# Side-chain choices in a minibinder against a carboxymuconolactone decarboxylase-like protein

The target is a carboxymuconolactone decarboxylase-like domain-containing protein from Pseudomonadota, and the sequence used may cover just one domain. Its binding site is mostly helical and mixes aromatic and aliphatic side chains with polar and charged ones.

Target sequence: MTQRLNYFQVSAELSKHYLDFSAALKKKAVIREFNDLVTIRASQLNGCGFCLDMHIKQAKIGGERELRLHHIAIWRESTLFSPRERAALEWTEALTALHPHGVSDAVYEQVRGQLSEEEISDLTFLVVGINGWNRLNVAFRTEPGSADAAFGLDKAGLR

Starting minibinder, 63 residues: GLEEAAKEFKRLFDRAKKDPDYLQEPIDFFMSKDSEFITFALKKFPDNPNIVDFIAFLGAYFI

Co-folded model of the target and the binder:
């Protein structure tokens, strides 16, 4: 599939603002703890090949255990994630595959059992952020792997 | 000027392409610039797909 449009060029101002938002997110402690899980899971659910391909490679280069990466899609059946990580994954799914009636009180209370108010608030902005990037790259068909050479993602050993 | 900035960006990018330990420099340089630089750099280096790919990749990188 061919890329439809380069939104960084056509909508450069909006794209820069979204990049600046993402950079502010990376400064938050909760984002450093959960970024890989959230970005990978949201990208799986939204079918964003570009984002999924890249975040898997980045996580592996960053030292993430490969088996955990394979288990993200089926995290409920996995024993490889902590209670805090499972809460982040639950929250990511609830906000990505959003039901017309929103997010249930039961889900919110489960997540709040593991995350502080500040943590869940910041995590929510991360989930919103990755969903936005997923939509841009799905809408305009950014090719998976197209940035590998530029970012040294070949080091992941994944082709 | 934009011309000098684009040349410096390309220099930093080319170095980072050879040695990823230097990736933060072109990222920081790019993020210090506004959208006018993005548009100029894409026009200045239309035949260098790695620079175009780098700019397109930044969105997903900062998630």
């Amino acid at each position: 599939m061919t890329q439809r449009l380069n939104y960084f060029q056509v909508s450069a101002e909006l794209s820069k603002h979204y990049l600046d938002f993402s950079a502010a997110l990376k400064k938050k402690a909760v984002i450093r703890e959960f970024n890989d899980l959230v970005t990978i899971r949201a990208s799986q659910l939204n079918g964003c090949g570009f984002c999924l391909d890249m975040h898997i490679k980045q996580a592996k280069i960053g030292g993430e255990r490969e088996l955990r990466l394979h288990h993200i899609a089926i995290w409920r059946e996995s024993t490889l994630f902590s209670p805090r990580e499972r809460a982040a994954l639950e929250w990511t799914e609830a906000l990505t595959a959003l039901h017309p009636h929103g997010v249930s009180d039961a889900v919110y209370e489960q997540v709040r059992g593991q995350l502080s108010e500040e943590e869940i608030s910041d995590l929510t902005f991360l989930v919103v952020g990755i969903n936005g990037w997923n939509r841009l790259n799905v809408a305009f068909r950014t090719e998976p792997g197209s940035a590998d050479a530029a970012f040294g993602l070949d080091k992941a050993g994944l082709r | 000027g934009l011309e000098e900035a684009a040349k410096e960006f390309k220099r930093l990018f080319d170095r980072a392409k050879k040695d990823p330990d230097y990736l933060q420099e072109p990222i920081d340089f790019f993020m210090s610039k506004d959208s006018e630089f993005i548009t100029f750099a894409l026009k200045k280096f239309p035949d260098n797909p790695n620079i175009v790919d780098f700019i397109a990749f930044l969105g997903a990188y900062f998630i």

The binder makes most of its starting contacts through helix 4 and the C-terminal residue that follows, with help from helices 2 and 3. Each variant is made from the best design so far and compared with it. All structures and binding changes here come from computation, and none has been checked by experiment.

## Ala56 to Ser

Ala56 to Ser is computed to be favorable and is carried forward. The alanine, in helix 4, only grazes target Tyr7, Phe8 and Phe50, whereas serine hydrogen-bonds to target Asn6. Gaining a polar partner with little extra bulk probably outweighs the loss of packing between binder Phe57 and target Phe151.

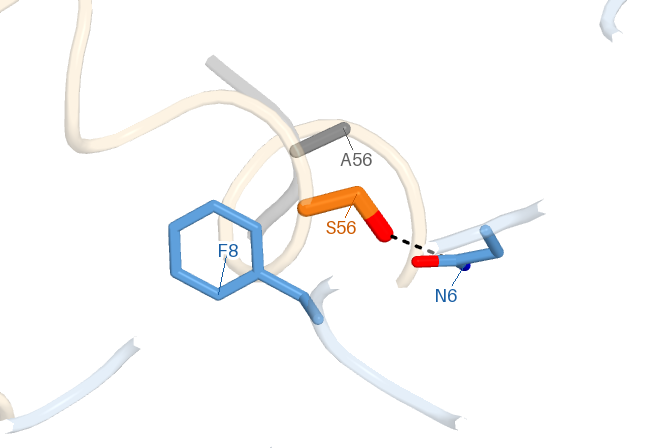
Ala56 to Ser, with the old side chain in gray, the new one in orange, and target Asn6 and Phe8 in blue. Throughout, dashed lines are the polar contacts of just the one model drawn; only those that persist from model to model count as bonds in the text.

## Ile63 to Thr

Ile63 to Thr leaves predicted affinity about the same, so isoleucine stays. The terminal isoleucine rests against target Ser22, Thr39, Gly129, Ile130 and Trp133. Threonine retains only Trp133 from that set, but its hydroxyl hydrogen-bonds to target His55, which may compensate.

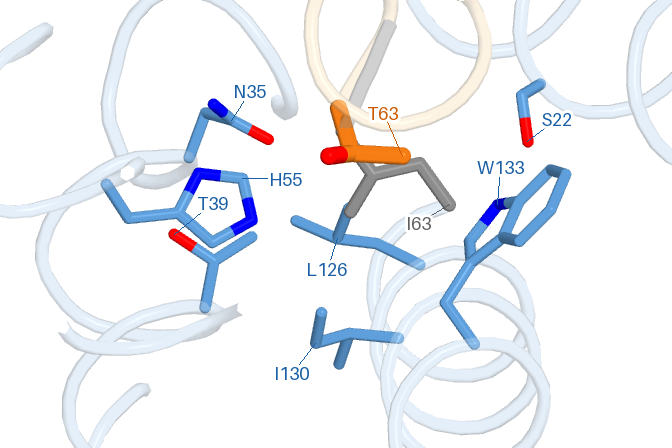
Ile63 to Thr among target residues including Asn35, His55, Ile130 and Trp133.

## Tyr61 to Val

The calculation is indifferent to Tyr61 to Val, which is not kept. Valine gives up the ring's contact with target Met54 while preserving packing against target Phe151 and a backbone hydrogen bond to target Lys26. The large ring seems dispensable in this setting.

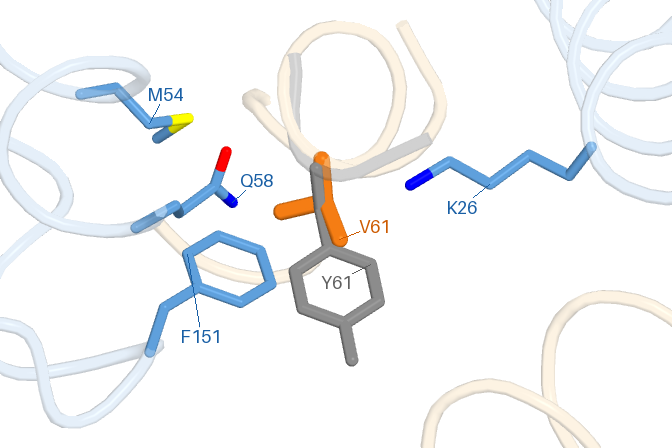
Tyr61 to Val beside target Lys26, Met54, Gln58 and Phe151.

## Asp21 to Arg

Asp21 to Arg has essentially no predicted effect, and aspartate remains. This loop residue only brushes target Lys155, and arginine finds no lasting partner. With so little contact in this design, even a charge reversal appears to matter little.

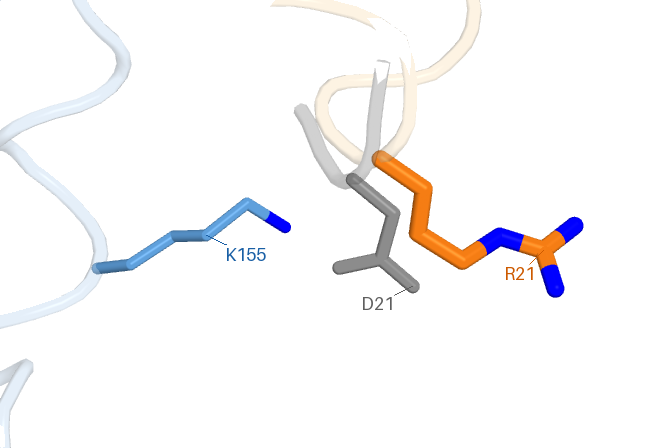
Asp21 to Arg near target Lys155.

## Ile55 to Met

With Ile55 to Met, predicted affinity decreases, and the mutation is dropped. The isoleucine, in helix 4, makes only light contact with target Phe8, which does not explain the loss. The variant cannot be placed reliably on the target, so its contacts are unknown.

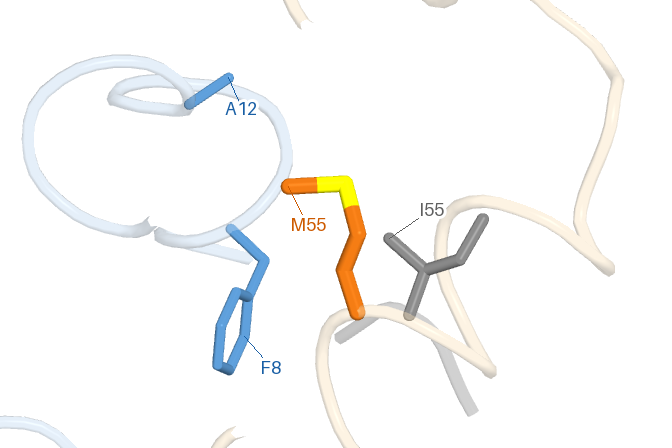
Ile55 to Met with target Phe8 and Ala12.

## Ile55 to Gln

Ile55 to Gln is also disfavored by the calculation, so isoleucine stays. Again there is no trustworthy bound model. Both a nonpolar and a polar replacement fall short, suggesting that isoleucine's compact, branched shape matters, perhaps for seating helix 4.

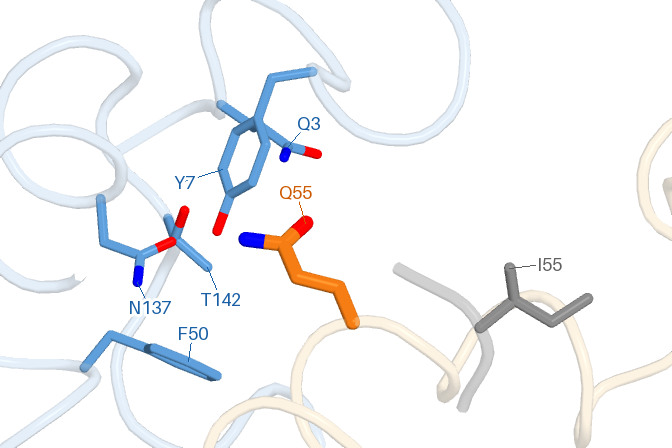
Ile55 to Gln, overlaid on the earlier design's pose, with target Gln3, Tyr7, Phe50, Asn137 and Thr142.

## Met31 to Lys and Leu58 to Met

Together, Met31 to Lys and Leu58 to Met have a strongly negative predicted effect, and neither is kept. Both original residues lie against target Leu19. Binder Met31 also makes a backbone hydrogen bond to target Lys16, and binder Leu58 reaches target Phe151. The variant's binding mode is uncertain. A charge beside a hydrophobic patch could hurt, as could losing leucine's shape, but the two cannot be separated here.

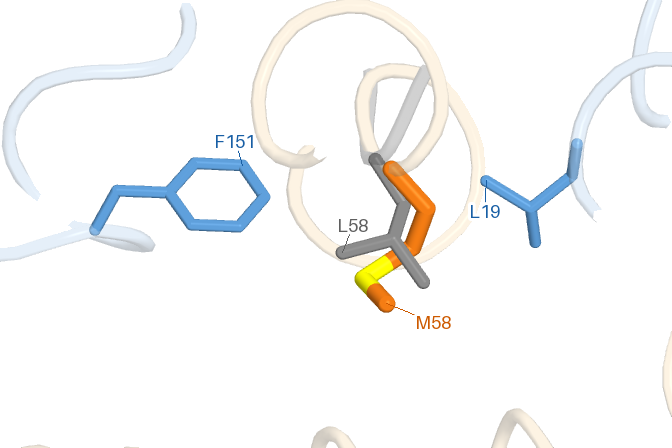
Leu58 to Met, one of the paired mutations, with target Leu19 and Phe151.

## Ala60 to Val

Ala60 to Val is computed to be strongly favorable and gives the new best design so far. Alanine touches target Phe50 and Met54. Valine keeps both, extends to target Cys51 and Trp133, and gains a backbone hydrogen bond to target His55. Its extra methyl groups probably fill hydrophobic space that alanine leaves empty.

Neighboring contacts shift too. Binder Asp53 now meets target Ala147 and binder Tyr61 meets target Gln58, while binder Ile63 loses target Ser22 and Thr39.

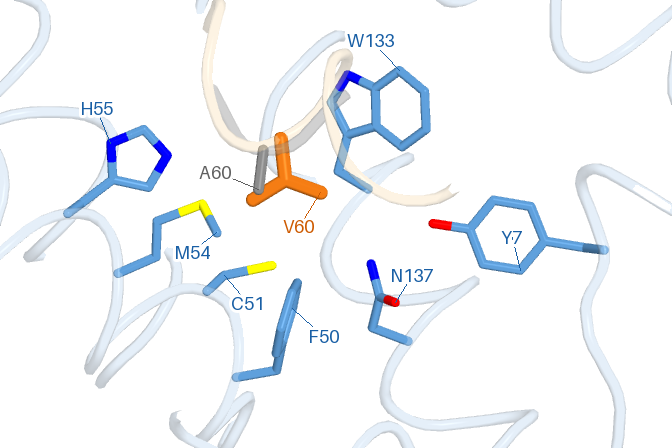
Ala60 to Val among target residues including Phe50, Cys51, Met54, His55 and Trp133.

## Phe30 to Val

Phe30 to Val is computed to be roughly neutral and is set aside. The smaller residue in helix 2 hardly reaches target Leu19, where the ring sits, and binder Met31 and Ile38 lose their contacts with target Lys16. New packing from helix 4 onto target Phe8 and Ala150 may balance this.

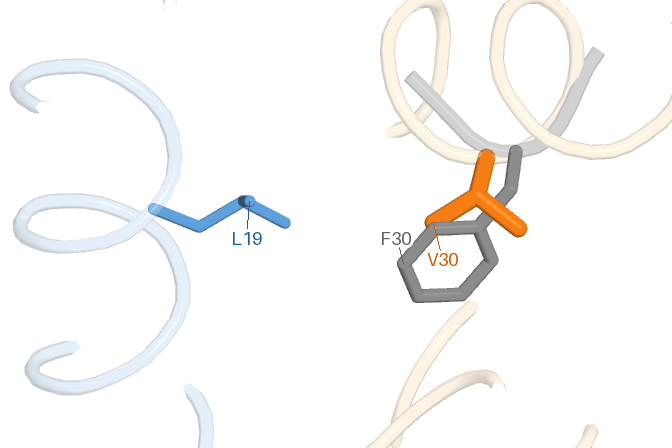
Phe30 to Val next to target Leu19.

## Phe54 to Asn

For Phe54 to Asn, predicted affinity decreases sharply, so phenylalanine is retained. Its ring lies against target Phe151, and the variant yields no dependable complex. A small polar amide is presumably a poor substitute in this aromatic contact.

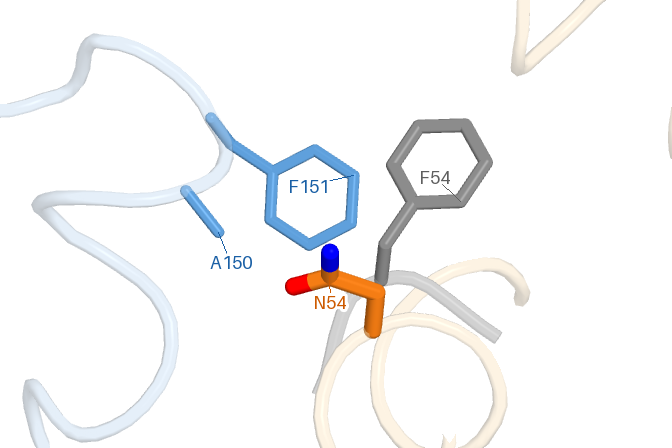
Phe54 to Asn with target Ala150 and Phe151.

## Met31 to Leu

Met31 to Leu makes little difference to predicted affinity, and methionine stays. Leucine preserves the backbone hydrogen bond to target Lys16 and the packing against target Leu19. It adds target Ala23, while binder Phe62 loses target Leu19. Either hydrophobic side chain seems adequate.

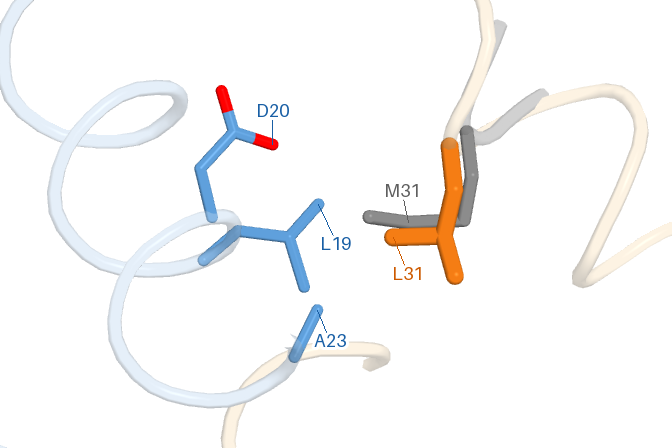
Met31 to Leu beside target Leu19, Asp20 and Ala23.

## Val60 to Trp

Val60 to Trp is heavily disfavored by the calculation, and valine is kept. Tryptophan still touches target Phe50 and Met54, but trades target Cys51 and Trp133 for Ala147 and Phe151, and loses the backbone hydrogen bond to target His55. The indole is probably too large for the recess that valine fills.

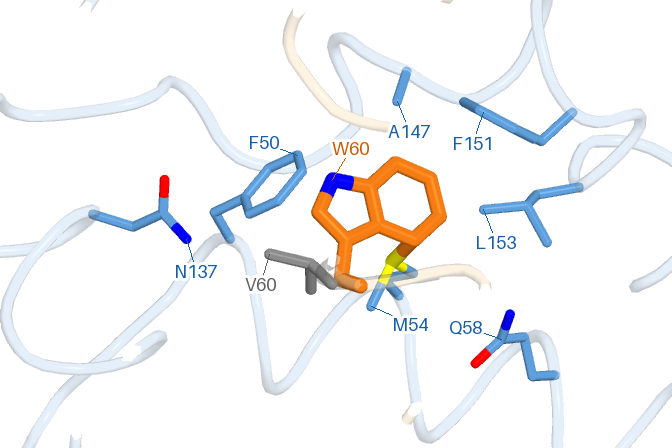
Val60 to Trp with target residues including Phe50, Met54, Ala147 and Phe151.

## Gly59 to Tyr

The predicted effect of Gly59 to Tyr is strongly negative, so glycine remains. It sits in helix 4, just within reach of target Leu19, Ser22 and Trp133. No reliable placement emerges for the variant, but a bulky ring would plausibly block the helix's close approach.

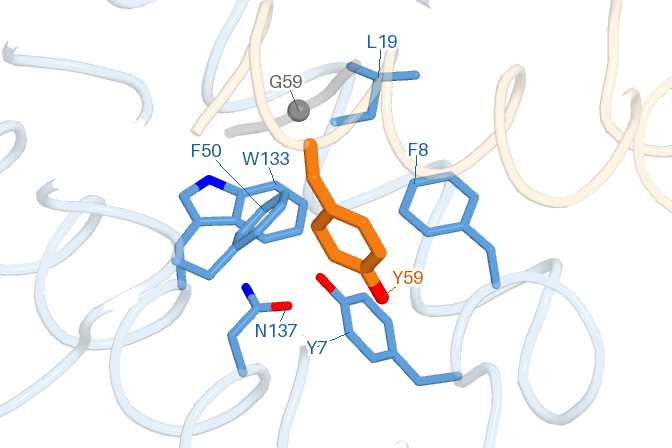
Gly59 to Tyr, overlaid on the earlier design's pose, with target residues including Phe8, Leu19, Phe50 and Trp133.

## Asp53 to Asn

With Asp53 to Asn, predicted affinity increases, and this becomes the best design so far. Asparagine keeps the contact with target Ala147 and adds a hydrogen bond to the backbone of target Ser146. Its amide can donate to a backbone carbonyl, which a carboxylate cannot. Binder Asp19 and Asp21 also form salt bridges with target Lys155, so the benefit may be partly indirect.

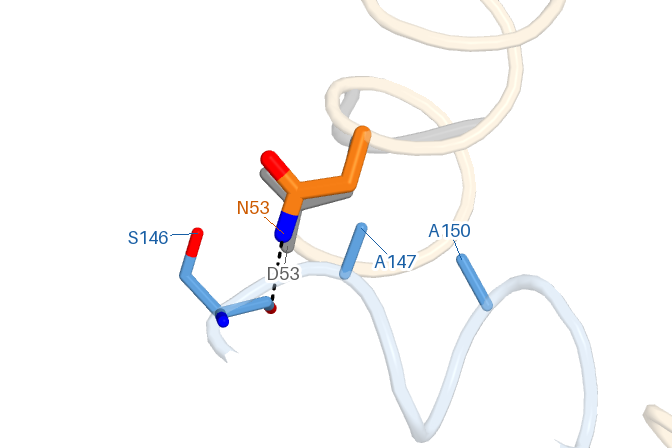
Asp53 to Asn near target Ser146, Ala147 and Ala150.

## Lys17 to Leu and Ile63 to Leu

The combination of Lys17 to Leu and Ile63 to Leu is favored by the calculation, and both are carried forward. In helix 1, lysine has no stable target contact, while leucine skims target Ala149 and Ala150. Nearby, binder Phe13 gains packing against target Ala150.

At the terminus, binder Leu63 keeps isoleucine's contacts with target Leu25, Leu126, Gly129, Ile130 and Trp133 and its backbone hydrogen bond to target Asn35, and adds target Ser22. Binder Asp19 loses its salt bridge. Better packing at either site could explain the gain, so neither mutation can be credited alone.

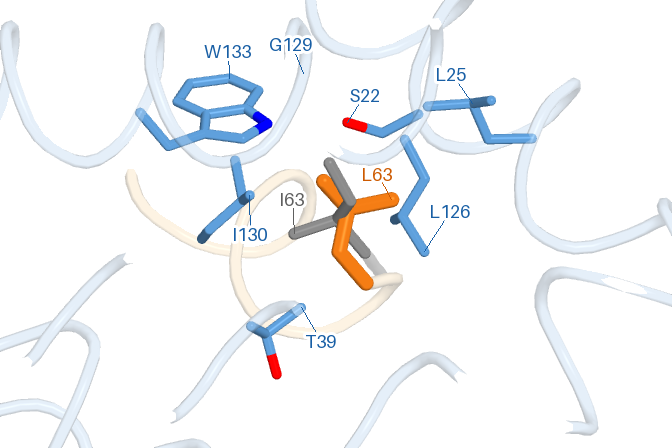
Ile63 to Leu among target residues including Ser22, Leu25, Leu126, Ile130 and Trp133.

## Phe62 to Leu

Phe62 to Leu leaves predicted affinity level and is not adopted. The ring spans target Leu19, Ser22, Ala23 and Lys26. Leucine covers only Ala23 and Lys26 of that stretch, although a backbone hydrogen bond to the lysine may offset the smaller footprint.

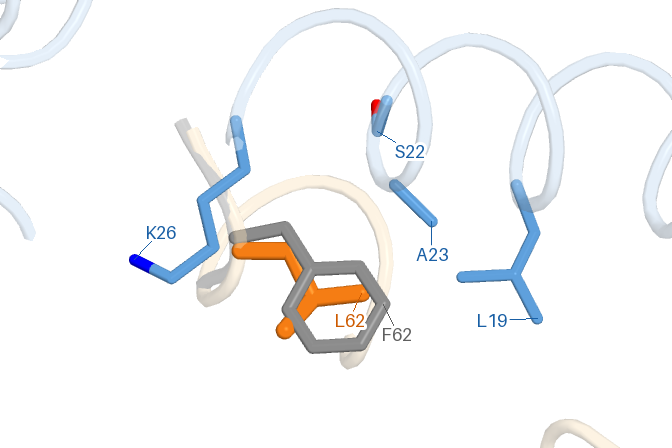
Phe62 to Leu with target Leu19, Ser22, Ala23 and Lys26.

## Phe62 to Ile

Phe62 to Ile is likewise computed to be about neutral, so phenylalanine stays. Isoleucine contacts target Leu19, Ser22 and Ala23, and the backbones of binder residues 62 and 63 hydrogen-bond to target Lys26. Meanwhile, binder Gly59 loses its bond to target Ser22, and some packing against target Phe8 disappears. This position seems to accept several hydrophobic shapes.

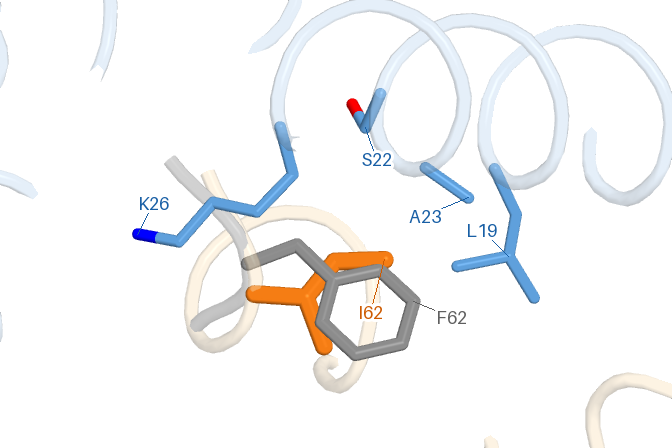
Phe62 to Ile with target Leu19, Ser22, Ala23 and Lys26.

## The resulting design and what the target prefers

The best design overall carries Lys17 to Leu, Asp53 to Asn, Ala56 to Ser, Ala60 to Val and Ile63 to Leu. It is computed to be far more favorable than the start, and its interface is modelled with confidence.

Final sequence: GLEEAAKEFKRLFDRALKDPDYLQEPIDFFMSKDSEFITFALKKFPDNPNIVNFISFLGVYFL

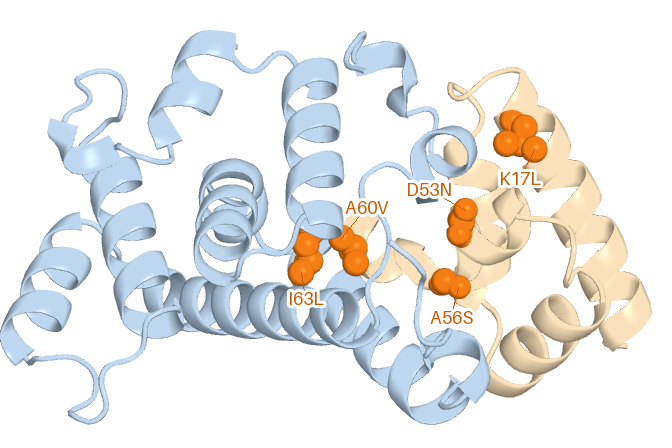
The whole final complex, with the target in pale blue, the binder in pale orange, and side chains that differ from the start as orange spheres.

The predictions favor an interface carried by binder helix 4 and the C-terminus, with side chains sized to fit. Valine at position 60 suits the recess at target Phe50, Cys51, Met54 and Trp133 much better than alanine or tryptophan. They also favor keeping binder Gly59 small, Ile55 branched and Phe54 aromatic against target Phe151. Binder Met31 and Leu58 cover target Leu19, and leucines at binder positions 17 and 63 are favored as a pair.

Around this hydrophobic center, the calculation prefers small, neutral hydrogen-bonding groups: binder Ser56 for target Asn6, and binder Asn53 for the backbone of target Ser146. Binder positions 30, 31, 61 and 62 tolerate the hydrophobic alternatives tried. The predictions argue against bulky rings at 59 or 60, asparagine at 54, methionine or glutamine at 55, and lysine at 31 combined with methionine at 58.